# Fitting a nanobody to a Brevundimonas nucleoside-triphosphatase

A lone tryptophan marks this site on a Brevundimonas nucleoside-triphosphatase, sitting in a loop alongside helical and strand surfaces. The binder is a 118-residue nanobody with three binding loops, CDR1, CDR2 and CDR3. All structures and effects on binding are computed, and none has been measured.

Target sequence: MGRRPLSPVPPAPGATLVLHGPVGGGKTPRASDLARAAALSGRRVGGVLALKTPAGRRYHDLWTGEEMAKEPAVDGEPVIEVGRFRFRAAAFAWAGQRIATAVAAGADLVIIDEVGPLELRGAGLAAALDALPPGLARVLLVRTGLEDAAAARFAVGPVAFDPPRD

Starting nanobody: QVQLQESGGGLVQAGGSLRLSCTTSGFIDVLSQLSWFRQAPGEEREFVGRINLLSRGTRYADSVKGRFTISRDNAKNTFYLQMNSLKTEDTAVYYCAARVLFSDDYYWGQGTQVTVSS

A model of the two together, with the target as the first chain:
């Protein structure tokens, strides 16, 4: 029943992979498979995945395995609204700091889950994305319909799409 | 499901060394980290060390830094805890635990006893 597609190929140094699909369409499991493939080939993988578990939505720091809850926000805590969701602003700040820390410590590939309308407007993880060195390979998880905008805003070097676009 | 089995425990004199093994089976491709914990009688379970399978980074409790090392057998689904310069305070049941990336669940082994005599 749960047949998983073949893992995408990790991007080369200085290249960008846009990993795209519908909301809830399995981008995060595909990104996890890609992270494991990269690690097996000797790469050091950083970045963040946005996980949904029975305990709630959270960021997972690929560099350390530590996690930060994205929800629920508590009394008076700053929030960032994304559609109907109210996420903790502290979670985005944490994720951005974890991306930067992994890069500084020697990550040679980062995976960013995800680039959405918030980042395209310069908020959320946008500052962390803008700060990535141009030679650093990156995987951007992007929902269907935003692929071109995300690539135009944040890609460096050669850009590939998974699934391929046609 | 993931299954974990520890082995290699036993009796050792203070100052000695011992290597514990954790064999993993089942749907292990989804694992993101493997940890070692220990529990002495009457005490709470205590973190010992962890290996991140994606960054290859390790982290250790302060009480064991420099004495204990986590490693992996590239040819097998086996992880090790090399314990050197053992102290009587290291006497405990040692557990390996694995975490699945898309779950809050930890999978635990049944434990292996390590006894350090003076």
């Amino acid at each position: 029943m749960g047949r998983r597609p073949l893992s995408p190929v990790p991007p080369a140094p200085g290249a960008t992979l846009v990993l795209h699909g519908p909301v809830g369409g399995g981008k995060t499991p595909r990104a996890s498979d890609l992270a494991r493939a990269a690690a097996l080939s000797g790469r050091r993988v950083g970045g963040v995945l946005a996980l949904k578990t029975p305990a709630g939505r959270r960021y997972h720091d690929l560099w350390t395995g530590e996690e930060m809850a994205k929800e629920p926000a508590v009394d008076g805590e700053p929030v960032i609204e994304v559609g109907r969701f109210r996420f903790r602003a502290a979670a985005f700040a944490w994720a951005g700091q974890r991306i930067a820390t992994a890069v500084a410590a020697g990550a040679d590939l980062v995976i960013i889950d995800e680039v959405g309308p918030l980042e395209l407007r310069g908020a959320g993880l946008a500052a962390a994305l803008d700060a990535l060195p141009p030679g650093l390979a990156r995987v951007l998880l992007v929902r269907t319909g935003l692929e071109d905008a995300a690539a135009a805003r944040f890609a460096v070097g050669p850009v590939a799409f998974d699934p391929p676009r046609d | 499901q993931v299954q974990l089995q520890e082995s290699g425990g036993g009796l050792v004199q203070a100052g000695g060394s011992l290597r514990l093994s954790c064999t993993t089976s089942g749907f292990i491709d989804v694992l993101s980290q493997l940890s070692w914990f220990r529990q002495a009688p009457g005490e709470e379970r205590e973190f010992v060390g962890r290996i991140n399978l994606l960054s290859r980074g390790t982290r250790y409790a302060d009480s064991v830094k420099g004495r204990f090392t986590i490693s992996r057998d590239n040819a097998k689904n086996t992880f090790y805890l090399q314990m050197n310069s053992l102290k009587t305070e290291d006497t405990a049941v040692y557990y390996c635990a694995a975490r699945v990336l898309f779950s809050d669940d930890y999978y635990w082994g049944q434990g292996t006893q390590v006894t350090v005599s003076s």

Residues are numbered sequentially along each chain, without an antibody numbering scheme.

## CDR1 and CDR2 around the tryptophan loop

Problem: Can I mutate binder glutamine 33 to leucine without losing predicted binding?

Solution: No, binding is predicted to drop. This CDR1 glutamine only grazes target Thr64 and Gly65, and the mutant cannot be placed reliably. Such light contacts do not explain the loss.

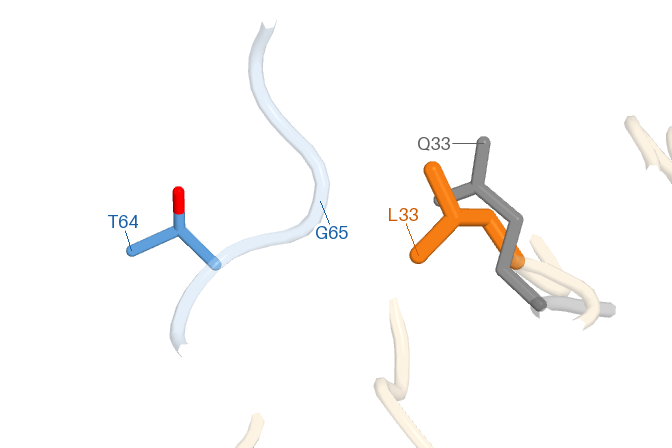
Glutamine 33 to leucine, with the old side chain gray, the new one orange, and target Thr64 and Gly65 blue. Only one of the repeated predictions is pictured each time, with dashes for its possible hydrogen bonds; the text counts only contacts that most of the models share.

Problem: Where does the serine 55 to valine mutant land relative to the best design so far?

Solution: Below it, in the prediction. This CDR2 serine rests against target Trp63 and hydrogen-bonds to its backbone. Valine gives no dependable pose, perhaps because it is bulkier and lacks the hydroxyl.

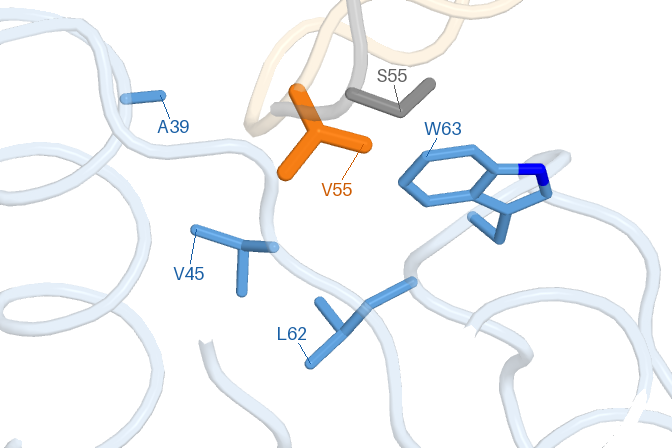
Serine 55 to valine, with target Ala39, Val45, Leu62 and Trp63.

Problem: Might the serine 55 to isoleucine mutant be expected to bind more poorly?

Solution: Yes, poorer binding is expected. Isoleucine is also branched and cannot supply serine's side-chain hydrogen bond to target Trp63. The binder's placement is again uncertain.

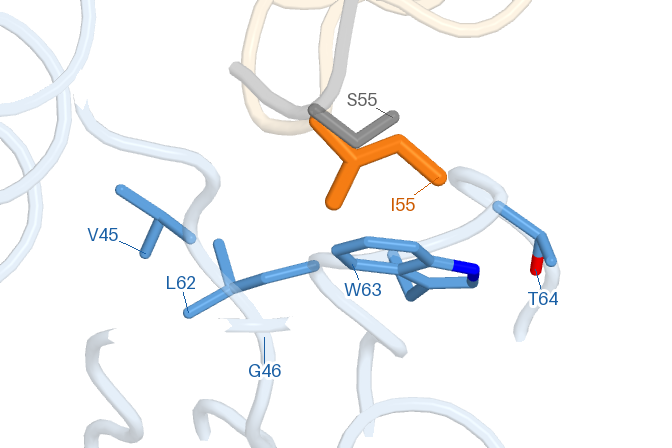
Serine 55 to isoleucine, laid onto the earlier pose, with target Val45, Leu62 and Trp63.

Problem: Does leucine 54 to lysine compromise predicted binding?

Solution: Yes, it does. In CDR2, the leucine nestles against target Ala35, Arg36 and Leu62, whereas the mutant finds no convincing position. Lysine plausibly brings unwelcome positive charge to a greasy patch beside an arginine.

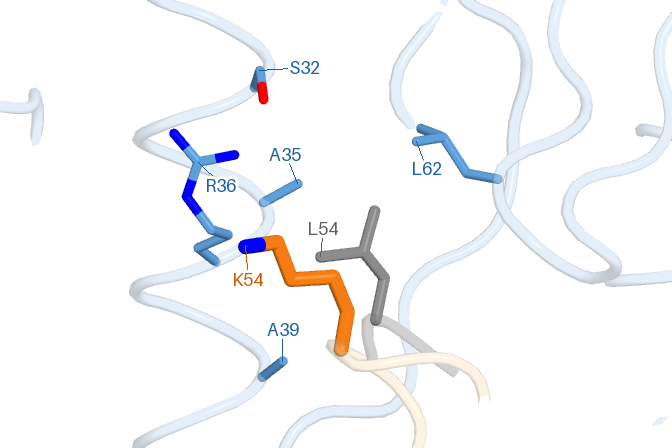
Leucine 54 to lysine, laid onto the earlier pose, with target Ala35, Arg36 and Leu62.

Problem: What verdict would you give arginine 56 to glycine?

Solution: Neutral; predicted binding is flat. Either CDR2 residue merely brushes target Ala39, suggesting that the side chain contributes little. Among other shifts, binder Ser55 moves its hydrogen bond from target Trp63 to Leu62. The starting design stays.

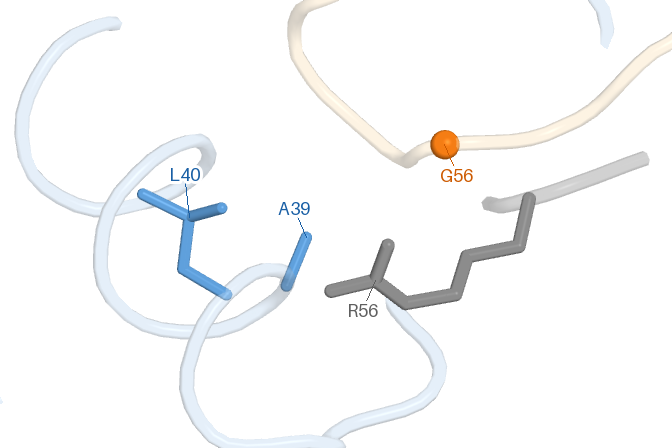
Arginine 56 to glycine, with target Ala39 and Leu40.

Problem: Is the asparagine 52 to tyrosine mutant an improvement or a regression?

Solution: A predicted regression. The CDR2 asparagine hydrogen-bonds to the backbone of target Leu62. A large ring probably cannot reproduce that short link, though the mutant's pose is too uncertain to tell.

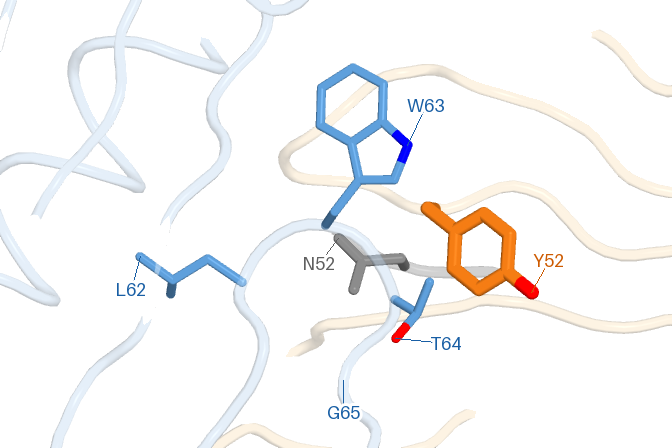
Asparagine 52 to tyrosine, with target Leu62 through Gly65.

Problem: Can I mutate serine 55 to tyrosine and expect to keep binding?

Solution: No, binding is expected to fall. Serine's fit against target Trp63 gives way to an unresolved pose. Tyrosine also has a hydroxyl, so size and reach seem to matter.

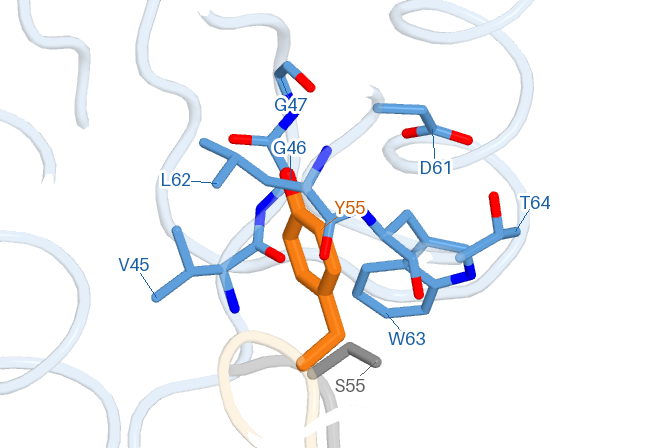
Serine 55 to tyrosine, laid onto the earlier pose, with target Val45, Leu62 and Trp63.

## CDR3 and CDR1 along the helix and strands

Problem: Where does the phenylalanine 102 to leucine mutant land relative to the best design so far?

Solution: Far above it in predicted binding, and the mutation is carried forward. Both CDR3 side chains touch target Thr28, Pro29, Ser32 and Leu51. Binder Leu101 now reaches target Leu62, while target Arg58 loses both a like-charge neighbour, binder Arg99, and its salt bridge with binder Asp104. The smaller leucine may let the loop settle more comfortably.

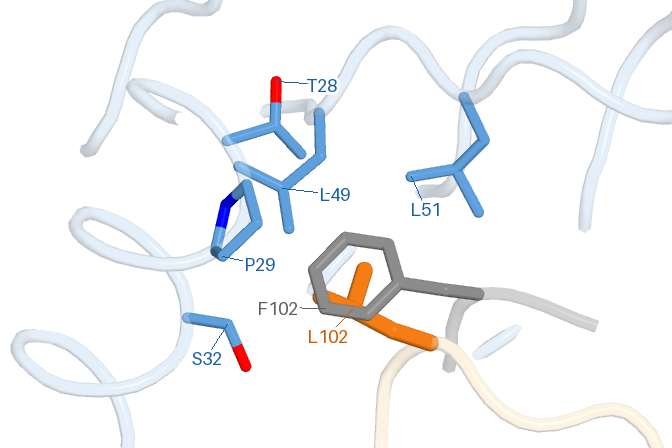
Phenylalanine 102 to leucine, with target Thr28, Pro29, Ser32 and Leu51.

Problem: With binder Leu102 in place, might glutamine 33 to leucine weaken binding?

Solution: Yes, weaker binding is expected. Leucine sits against target Gly65, where glutamine skims Thr64 and Gly65. The contacts offer no clear reason for the decline.

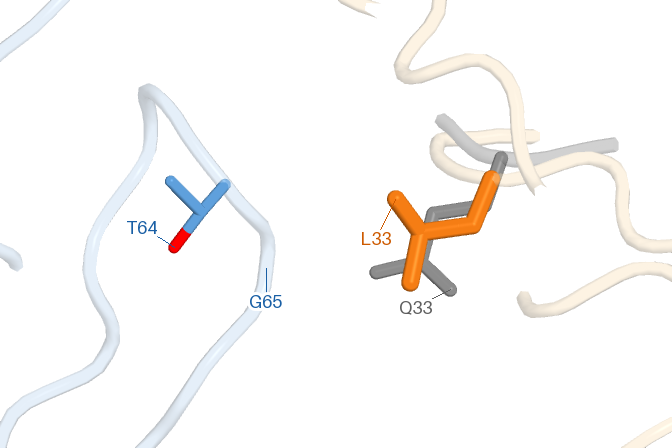
Glutamine 33 to leucine, with target Thr64 and Gly65.

Problem: Does leucine 101 to glutamine compromise predicted binding?

Solution: Yes, it does. This CDR3 leucine lies across target Ser32, His60 and Leu62. Glutamine instead hydrogen-bonds to Ser32 and leans on Arg36. Despite added contacts from binder Gln33 and Leu102, a polar amide appears to be a poor substitute for hydrophobic packing.

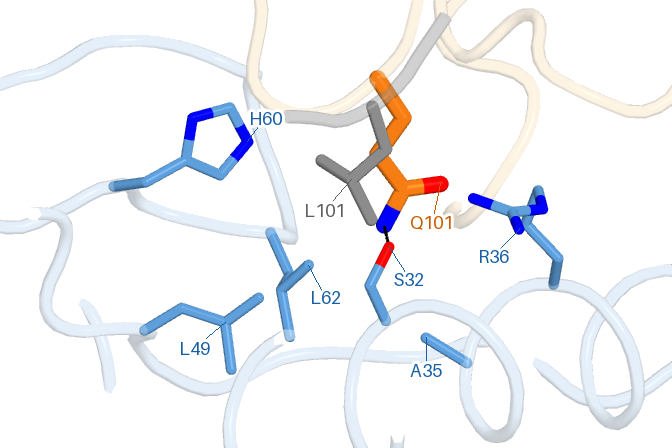
Leucine 101 to glutamine, with target Ser32, Arg36, His60 and Leu62.

Problem: What verdict would you give isoleucine 28 to threonine?

Solution: Favourable; predicted binding rises, and the mutation is kept. The CDR1 isoleucine has no lasting target contact, while threonine's backbone hydrogen-bonds to target Arg36. Binder Val30 and Leu101 gain contacts with target Ser32 and Leu49 respectively, although binder Arg59 loses its salt bridge to target Glu66. The benefit may come indirectly, through loop positioning.

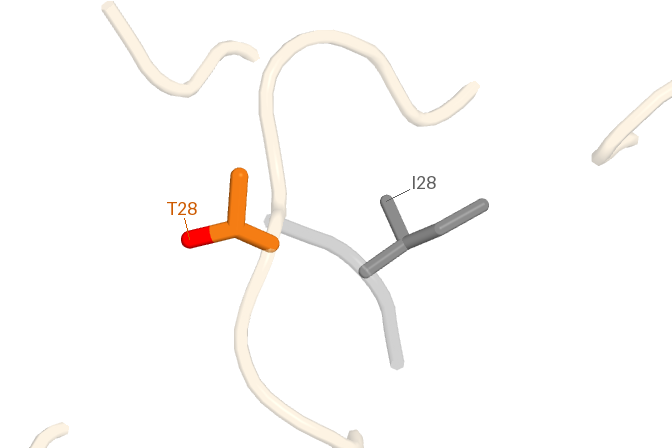
Isoleucine 28 to threonine, with the old binder laid onto the new pose and no target residue near enough to draw.

## CDR2 against the target's loops

Problem: Is the arginine 56 to lysine mutant an improvement or a regression?

Solution: Neither; it is predicted to perform on par, so arginine stays. Arginine lightly touches target Ala39 and Gly42 through Arg44. Lysine contacts Ala39 and Arg44 and hydrogen-bonds to the Ala39 backbone, with no evident benefit.

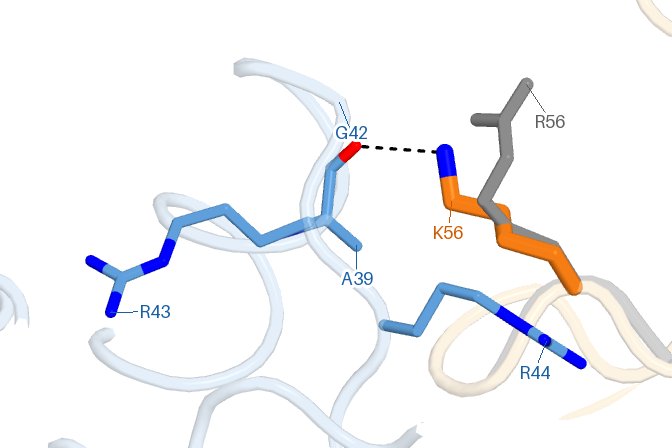
Arginine 56 to lysine, with target Ala39 and Gly42 through Arg44.

Problem: Can I mutate serine 55 to glutamine without losing predicted binding?

Solution: No, a steep drop is predicted. Serine now hydrogen-bonds through its backbone to target Arg44 while still holding Trp63. The mutant has no trustworthy pose; glutamine is polar but probably too long.

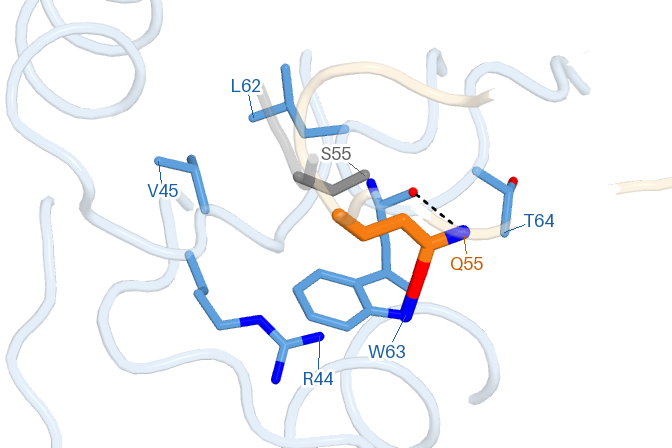
Serine 55 to glutamine, with target Arg44, Val45, Leu62 and Trp63.

## From the charged strands across the site

Problem: Where does the aspartate 104 to arginine mutant land relative to the best design so far?

Solution: Above it, in the prediction, and the mutation is retained. In the preceding design, this CDR3 aspartate again forms a salt bridge with target Arg58. Arginine pairs with target Glu67 instead and stretches along Leu51 and Thr53. These gains apparently outweigh its proximity to target Arg58, from which binder Arg99 is now clear.

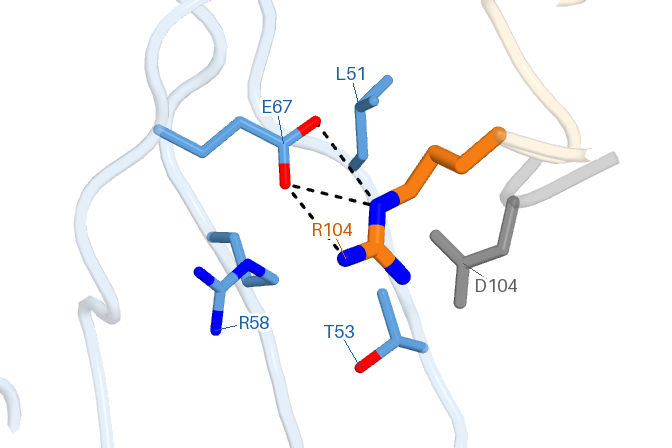
Aspartate 104 to arginine, with target Leu51, Thr53, Arg58 and Glu67.

Problem: With binder Thr28 and Arg104 added, might glutamine 33 to leucine weaken binding?

Solution: No, similar binding is expected, and glutamine stays. Both residues only graze target Thr64 and Gly65. The cost of this mutation seems to depend on the rest of the binder.

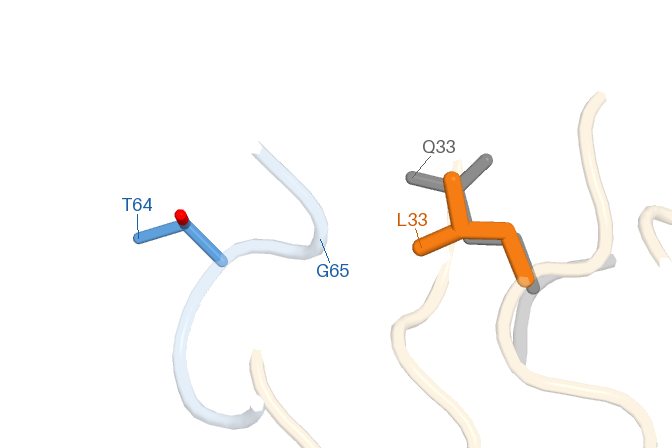
Glutamine 33 to leucine, with target Thr64 and Gly65.

Problem: Does valine 30 to arginine compromise predicted binding?

Solution: Yes, severely. The CDR1 valine fits against target Ser32 and Arg36. Arginine gives up both contacts and approaches target Arg4, while binder Arg104 leaves target Leu51 and Thr53. Lost packing and charge repulsion are likely causes.

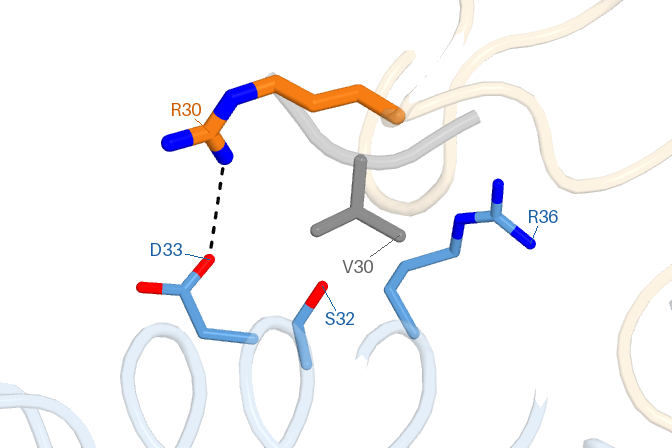
Valine 30 to arginine, with target Ser32, Asp33 and Arg36.

Problem: What verdict would you give serine 55 to arginine?

Solution: Very unfavourable; predicted binding falls sharply. Serine links target Arg44 and Trp63, but the mutant cannot be positioned with confidence. Crowding is again plausible, perhaps worsened by positive charge near Arg44.

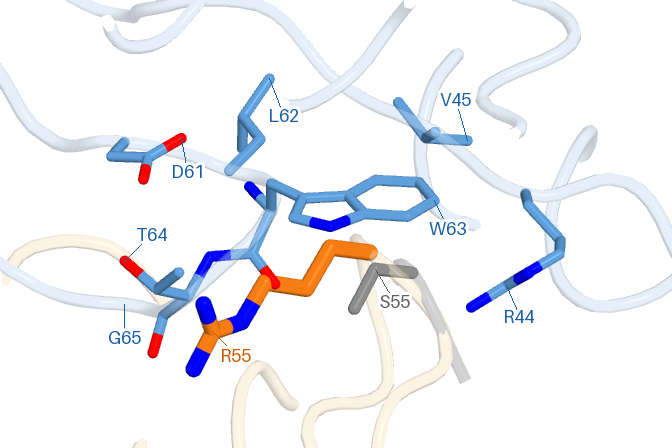
Serine 55 to arginine, laid onto the earlier pose, with target Arg44, Val45 and Trp63.

Problem: Is the leucine 101 to methionine mutant an improvement or a regression?

Solution: A predicted regression. Leucine contacts target Ser32, Leu49, His60 and Leu62, of which methionine keeps only Leu62. Both side chains are hydrophobic, so leucine's branched shape probably matters too.

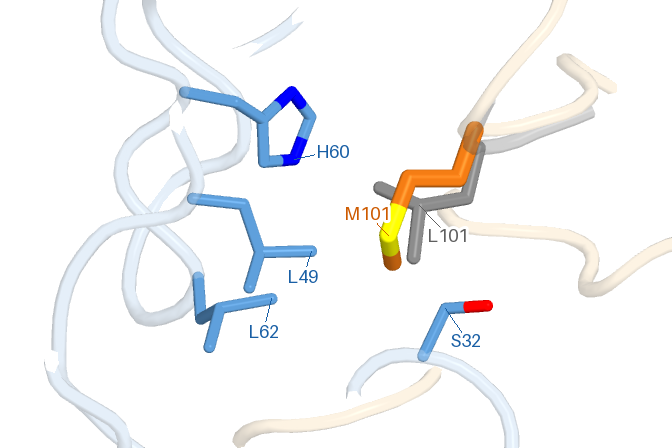
Leucine 101 to methionine, with target Ser32, Leu49, His60 and Leu62.

## The whole interface

The best design overall combines isoleucine 28 to threonine, phenylalanine 102 to leucine and aspartate 104 to arginine. It is predicted to bind far better than the start, with a confidently modelled interface.

Final nanobody: QVQLQESGGGLVQAGGSLRLSCTTSGFTDVLSQLSWFRQAPGEEREFVGRINLLSRGTRYADSVKGRFTISRDNAKNTFYLQMNSLKTEDTAVYYCAARVLLSRDYYWGQGTQVTVSS

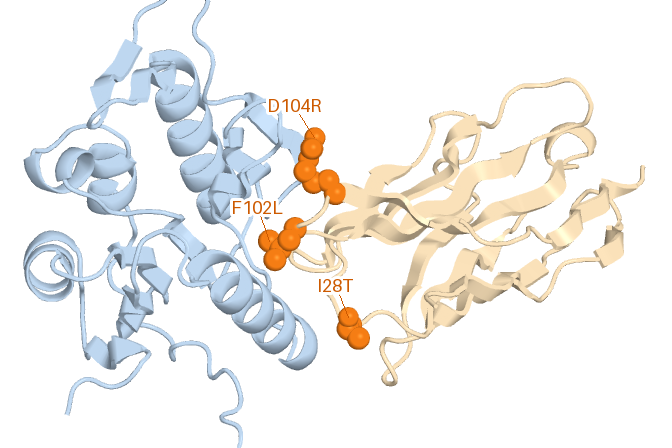
The final complex, with the target pale blue, the binder pale orange and side chains that differ from the start as orange spheres.

The predictions favour compact, branched hydrophobic side chains along the target's helix and adjoining strands. Binder Val30, Leu101 and Leu102 gather around target Ser32, and binder Leu54 meets target Ala35. At the tryptophan loop, they favour short polar residues, binder Asn52 and Ser55, that hydrogen-bond to the target backbone. They also prefer binder Arg104, which reaches target Glu67, and threonine over isoleucine at binder position 28.

On the binder, the predictions argue against enlarging Ser55, putting tyrosine at 52, adding positive charge at 30 or 54, replacing Leu101 with glutamine or methionine, and keeping phenylalanine at 102. Position 56 tolerates glycine or lysine, while leucine at 33 is neutral at best.